# Reshaping a nanobody against a RelE/ParE family toxin

The target is a RelE/ParE family toxin from a type II toxin-antitoxin system of Polaribacter, and the binder is a 123-residue nanobody. All structures here are computed, and each effect on binding comes from a calculation rather than an experiment.

Target sequence: MVTSISIVWSDKAKADLRYIHDRILDRTKSRNNAKNVKLDILHASKNIEFVEQYQVDEFLGKPFRRIIVRHFKLIYFVESKSSIIILEVFDSYRNPIEIRR

Starting design: QVQLQESGGGLVQAGGSLRVSCAASGRPVSTFNGAWFRQAPGKEREFLAAMLRSGKTHYGDSVRGRFTISRDYAKNSVDLQLDGLRPEDTAVYYCAALVAKTTGGIRSYSEYWGQGTQVTVSS

Residues are numbered sequentially along each chain, not by an antibody scheme.

In the starting model, the nanobody's CDR3 runs alongside the target from Val8 to Asp11 and lies against Phe77, Ile85 and Leu87 on the target's strands. Asn33 in CDR1 and Arg53 in CDR2 make polar contacts with the target's Glu79, while framework residue Phe47 rests on its Leu60, Pro63 and Phe64. Each step makes a substitution in the working design, the best nanobody so far, and is judged against it.

## Step 1: Ser108Pro

Ser108, in CDR3, hydrogen-bonds to the target's Asp11. After Ser108Pro, the binder is predicted to show a large loss in affinity, so serine stays. The variant has no reliably modelled binding position. Proline cannot donate a hydrogen bond and constrains the backbone, either of which could unsettle this stretch of CDR3.

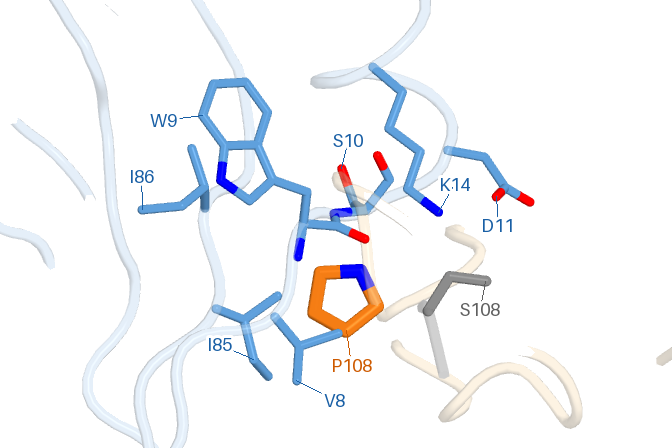
Ser108Pro overlaid on the earlier design's pose, with the old side chain gray, the new one orange and target residues, including Ser10 and Asp11, blue. Throughout, dashed lines are the polar contacts of just the one model drawn; the text goes by what most predictions agree on, which may be fewer bonds.

## Step 2: Tyr109Leu

Tyr109, in CDR3, lies against the target's Val8, Ser10 and Ile85, pairs backbone to backbone with Asp11 and hydrogen-bonds to Glu79. With Tyr109Leu, much of the predicted affinity is lost, and tyrosine is retained. The model cannot place this variant with confidence. Leucine offers neither the flat ring nor the hydroxyl, and both may help seat the loop.

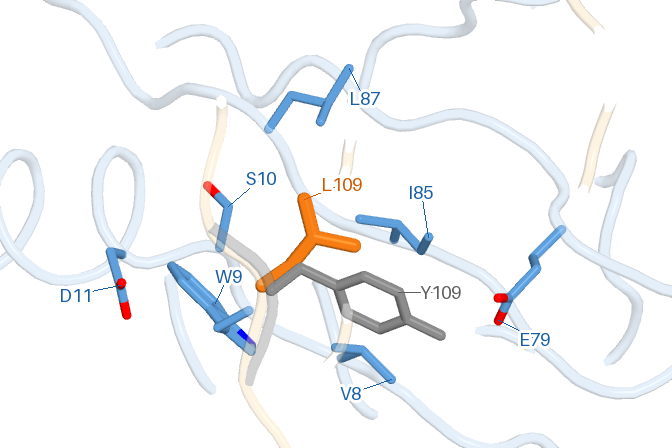
Tyr109Leu beside the target's Val8, Ser10, Asp11, Glu79 and Ile85.

## Step 3: Leu52Ile

Leu52, in CDR2, rests on the target's Phe77. With Leu52Ile, modelled binding holds steady, and the substitution is not adopted. Isoleucine touches the same ring, so a hydrophobic side chain of equal size seems to serve equally well.

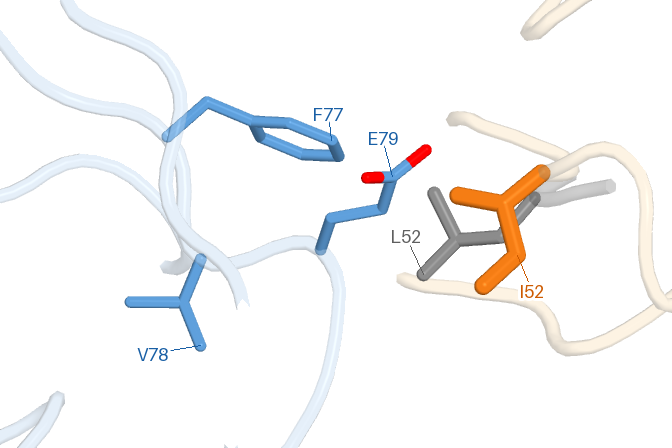
Leu52Ile near the target's Phe77 and Glu79.

## Step 4: Glu111Asp

Glu111, in CDR3, only grazes the target's Ser10, Lys12 and Leu87. Glu111Asp leaves the binder's predicted hold neither tighter nor looser, and glutamate remains. The shorter aspartate brushes Lys12 alone. It keeps the charge, and there is probably little contact to lose in this design.

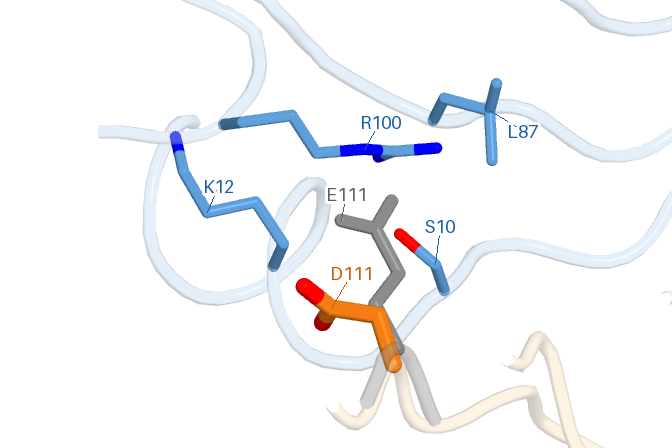
Glu111Asp with the target's Ser10, Lys12 and Leu87.

## Step 5: Ser108Thr

The next substitution returns to Ser108 and its hydrogen bond with the target's Asp11. After Ser108Thr, the binder is expected to match the working design in affinity, so nothing is carried forward. Threonine keeps that bond and adds one to the backbone of the target's Trp9, while the binder's Glu44 picks up Arg100. Extra contacts evidently need not improve a prediction.

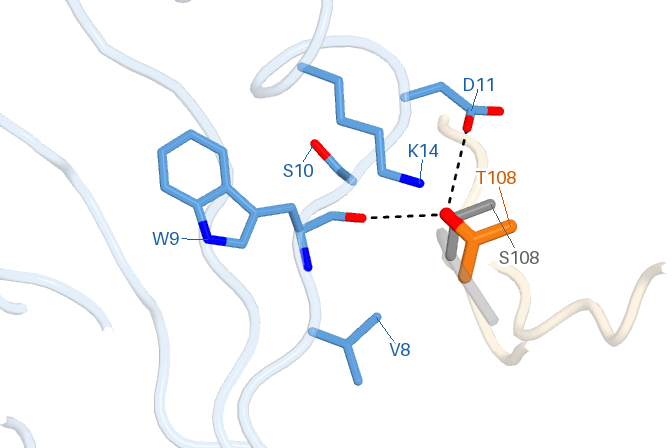
Ser108Thr alongside the target's Trp9, Ser10 and Asp11.

## Step 6: His58Trp

His58, in CDR2, sits against Pro63 in a target loop. As a result of His58Trp, predicted affinity is gained, and this variant becomes the working design. Tryptophan touches Lys62 as well as Pro63, although the binder's Glu44 loses contact with Phe59. A broad ring can suit proline and the hydrocarbon stem of lysine, but the contacts alone do not establish the cause of the gain.

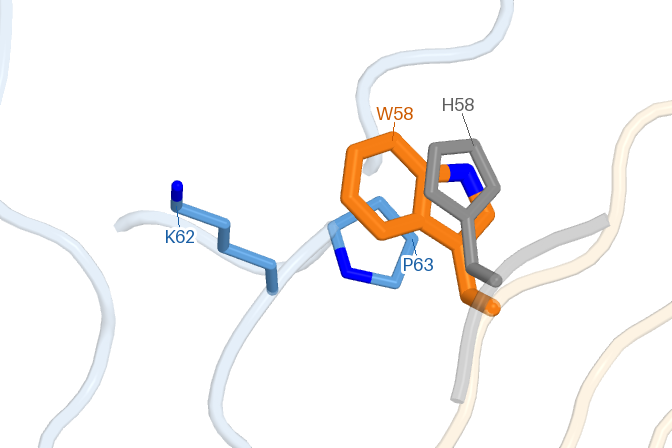
His58Trp next to the target's Lys62 and Pro63.

## Step 7: Leu52Gly

In the working design, Leu52 touches the target's Phe77 and Glu79. With Leu52Gly, binding is about level according to the model, and leucine stays. Glycine makes no lasting contact, but the binder's Trp58 now reaches Phe77 and its Asn33 lies against Glu79. These neighbours may compensate for the missing side chain.

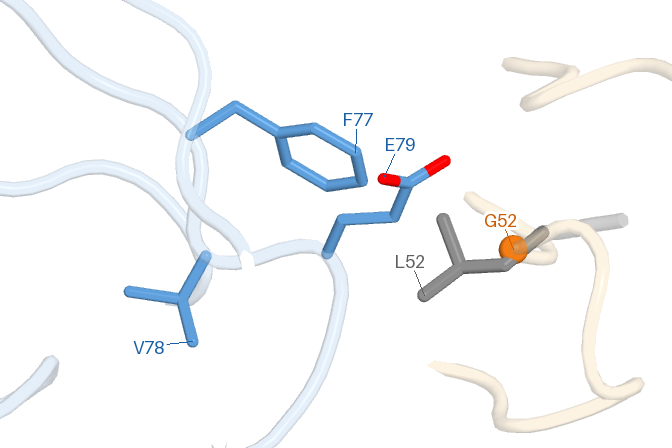
Leu52Gly facing the target's Phe77, Val78 and Glu79.

## Step 8: Leu52Met

Methionine now replaces Leu52 against the target's Phe77 and Glu79. Leu52Met loosens the computed hold and is set aside. Methionine touches the same residues, and the binder's Glu44 regains Phe59, so the contacts do not explain the decline. The longer, more flexible chain may fit the space less comfortably.

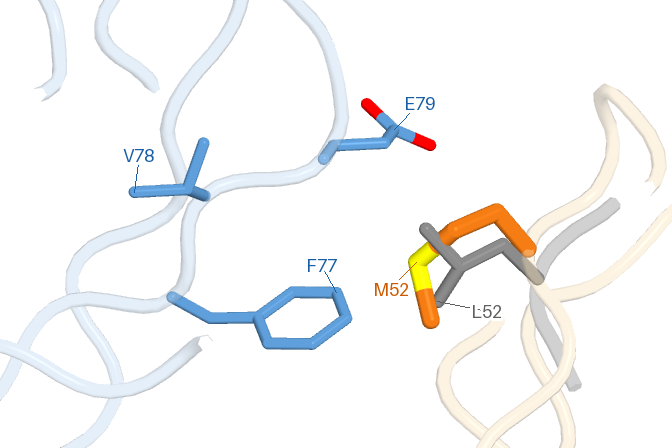
Leu52Met by the target's Phe77 and Glu79.

## Step 9: Leu52Phe

This substitution puts an aromatic ring where Leu52 meets the target's Phe77 and Glu79. After Leu52Phe, predicted affinity falls far below that of the working design, which is kept. No trustworthy docked arrangement emerges. Since glycine and isoleucine are tolerated and methionine is less so, the likely constraint is room for a longer or bulkier side chain.

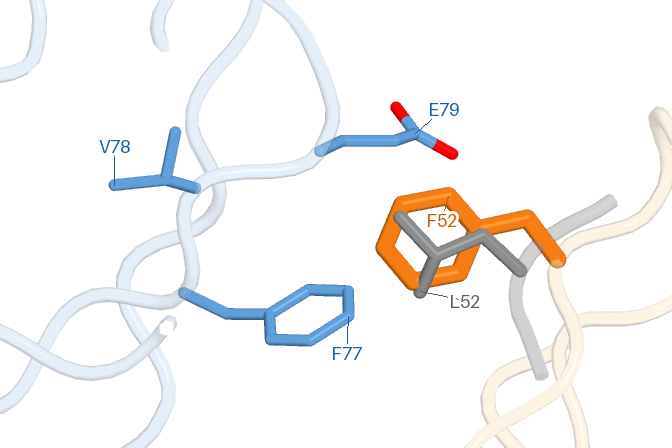
Leu52Phe with the target's Phe77, Val78 and Glu79.

## Step 10: Ser108His

Ser108 still hydrogen-bonds to the target's Asp11. Through Ser108His, modelled affinity is gained, and the working design becomes His58Trp/Ser108His.

Histidine preserves the bond to Asp11, and the binder's Glu111 now hydrogen-bonds to the target's Ser10 and the backbone of Lys12. Meanwhile, the binder's Lys101 gives up its salt bridge with Asp11, and its Arg45 loses contact with the target's Arg101. Because serine and threonine also bond to Asp11, the benefit may come from how the surrounding loop settles.

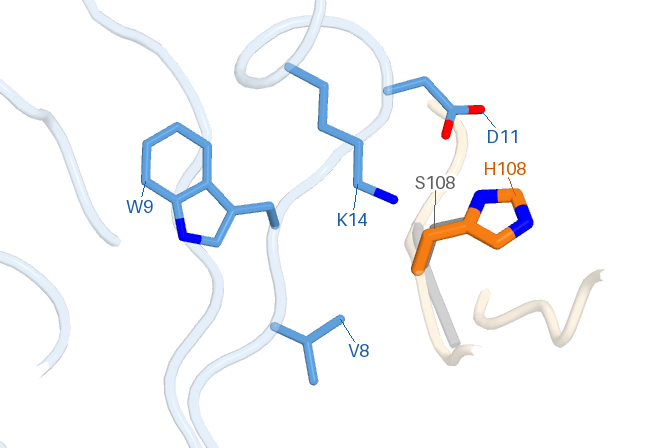
Ser108His among the target's Val8, Trp9, Asp11 and Lys14.

## Step 11: Arg107Lys

Arg107, in CDR3, leans on the target's Val8. With Arg107Lys, computed binding holds steady, and arginine is retained. Lysine keeps the contact, plausibly because both side chains have a long hydrocarbon stem to lay against valine.

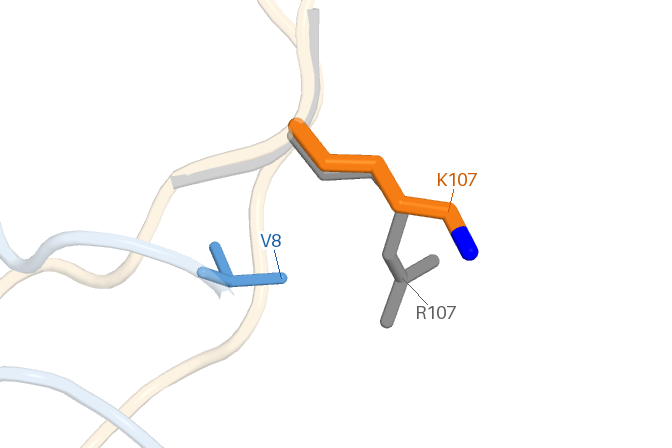
Arg107Lys beside the target's Val8.

## Step 12: Trp58Glu

Trp58 covers the target's Lys62 and Pro63. Trp58Glu makes no clear difference to the predicted hold, so tryptophan stays. Glutamate touches only Pro63, while the binder's Asn33 gains contact with Phe77. A large ring is therefore not essential in this background. Attraction to the nearby Lys62 might offset the lost packing, though no salt bridge is seen.

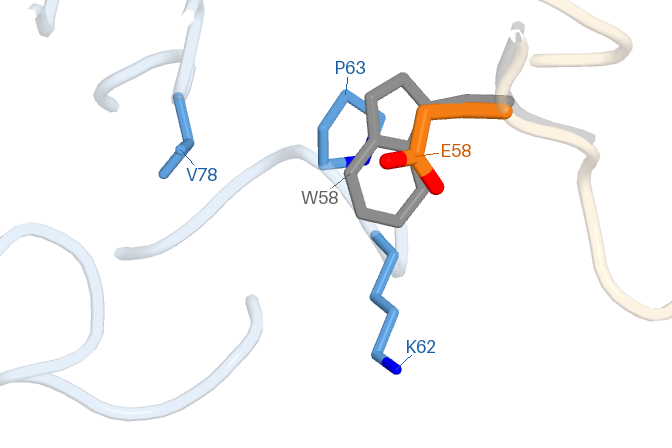
Trp58Glu near the target's Lys62 and Pro63.

## Step 13: Leu98Ile

Leu98, in CDR3, sits on the hydrophobic patch formed by the target's Phe77, Ile85 and Leu87. After Leu98Ile, the binder is expected to show a large loss in affinity, and leucine remains. The model finds no convincing placement for the variant. Isoleucine branches closer to the backbone, which may spoil the fit or distort the loop. The same swap is neutral at position 52, so how conservative it is depends on the site.

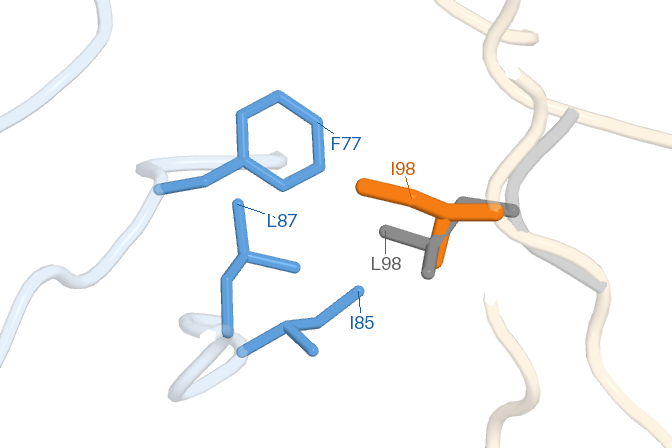
Leu98Ile opposite the target's Phe77, Ile85 and Leu87.

## Step 14: Asn33His

Asn33, in CDR1, hydrogen-bonds to the target's Glu79. As a result of Asn33His, predicted affinity is gained, and the substitution joins the working design. Histidine keeps the hydrogen bond and also lies against Phe77 and Glu79, although the binder's Leu98 loses touch with Ile85. A polar ring seems well suited to a spot where an aromatic residue and an acid sit together.

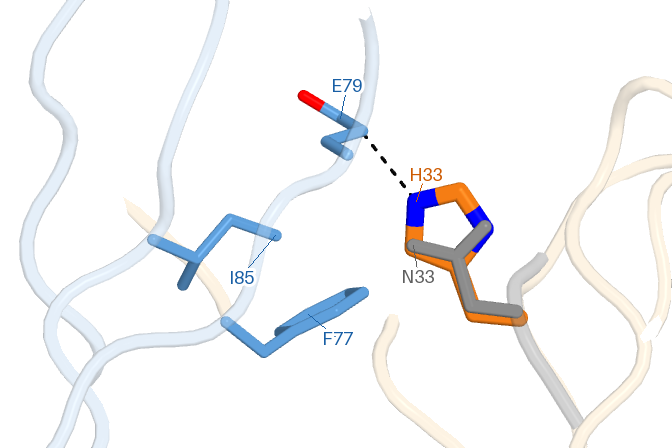
Asn33His with the target's Phe77, Glu79 and Ile85.

## Step 15: Tyr109His

Tyr109 now pairs its backbone with the target's Trp9 and Asp11, while still touching Val8, Ser10 and Ile85 and hydrogen-bonding to Glu79. With Tyr109His, modelled binding drops, and tyrosine is kept. Histidine preserves the packing and backbone pairing, and the binder's Leu98 regains Ile85, but the bond to Glu79 disappears. The shorter side chain probably cannot reach it.

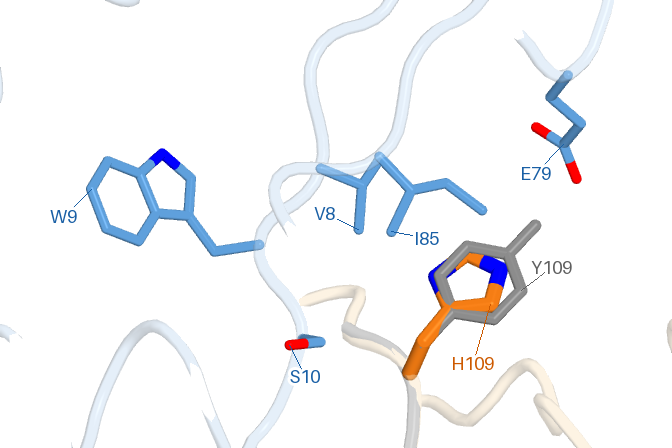
Tyr109His amid the target's Val8, Trp9, Ser10, Glu79 and Ile85.

## Step 16: Tyr109Ile

Here isoleucine replaces Tyr109, which links the target's Val8 to Asp11 segment with Ile85 and Glu79. Tyr109Ile loosens the predicted hold and is not adopted. Isoleucine keeps the packing and the backbone bond to Asp11, but loses the bonds to Trp9 and Glu79.

The disturbance spreads: the binder's Arg107 replaces Arg53 as the salt-bridge partner of Glu79, His108 releases Asp11, and Glu111 releases the backbone of Lys12. Every replacement tried at position 109 lacks tyrosine's hydroxyl, which suggests that its reach to Glu79 matters.

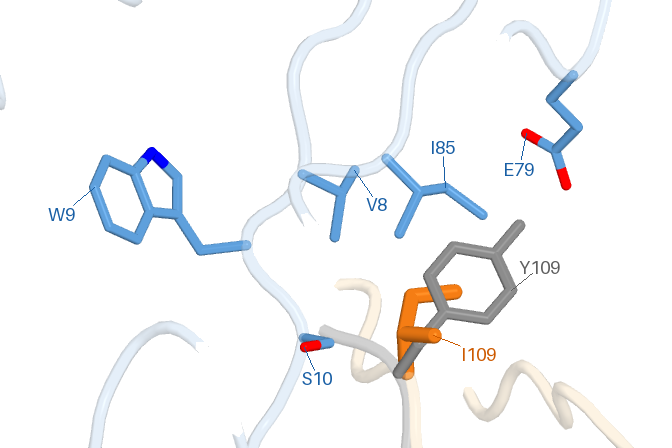
Tyr109Ile beside the target's Val8, Trp9, Ser10, Glu79 and Ile85.

## The resulting design

The best design is Asn33His/His58Trp/Ser108His. Its interface is modelled with confidence, and it is predicted to bind far better than the starting nanobody.

Final sequence: QVQLQESGGGLVQAGGSLRVSCAASGRPVSTFHGAWFRQAPGKEREFLAAMLRSGKTWYGDSVRGRFTISRDYAKNSVDLQLDGLRPEDTAVYYCAALVAKTTGGIRHYSEYWGQGTQVTVSS

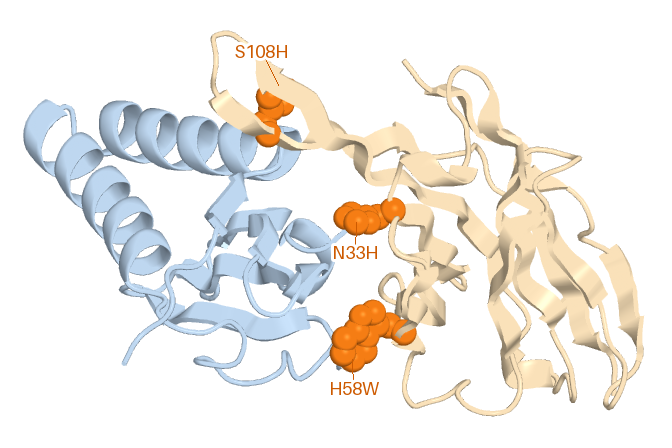
The whole final complex, with the target pale blue, the binder pale orange and the side chains from Asn33His/His58Trp/Ser108His as orange spheres.

## What this target wants from a binder

The predictions favor a CDR3 that pairs its backbone with the target's Trp9 and Asp11. Tyrosine is preferred at binder position 109, where it both packs on Val8, Ser10 and Ile85 and reaches Glu79. Position 108 does best with histidine, which joins Ser110 in hydrogen-bonding to Asp11, while Glu111 engages Ser10 and Lys12.

On the target's strands, the predictions favor leucine at binder position 98, against Phe77 and Leu87, and histidine at 33, spanning Phe77 and Glu79. Arg53 supplies a salt bridge to Glu79 and Phe47 covers Pro63 and Phe64, though neither is varied here. Other binder positions are more forgiving: 52 accepts leucine, isoleucine or glycine, and 107 takes arginine or lysine. At 58, tryptophan improves on histidine, and glutamate does about as well as tryptophan.

The models argue against proline at 108, isoleucine at 98, methionine and especially phenylalanine at 52, and leucine, isoleucine or histidine in place of Tyr109.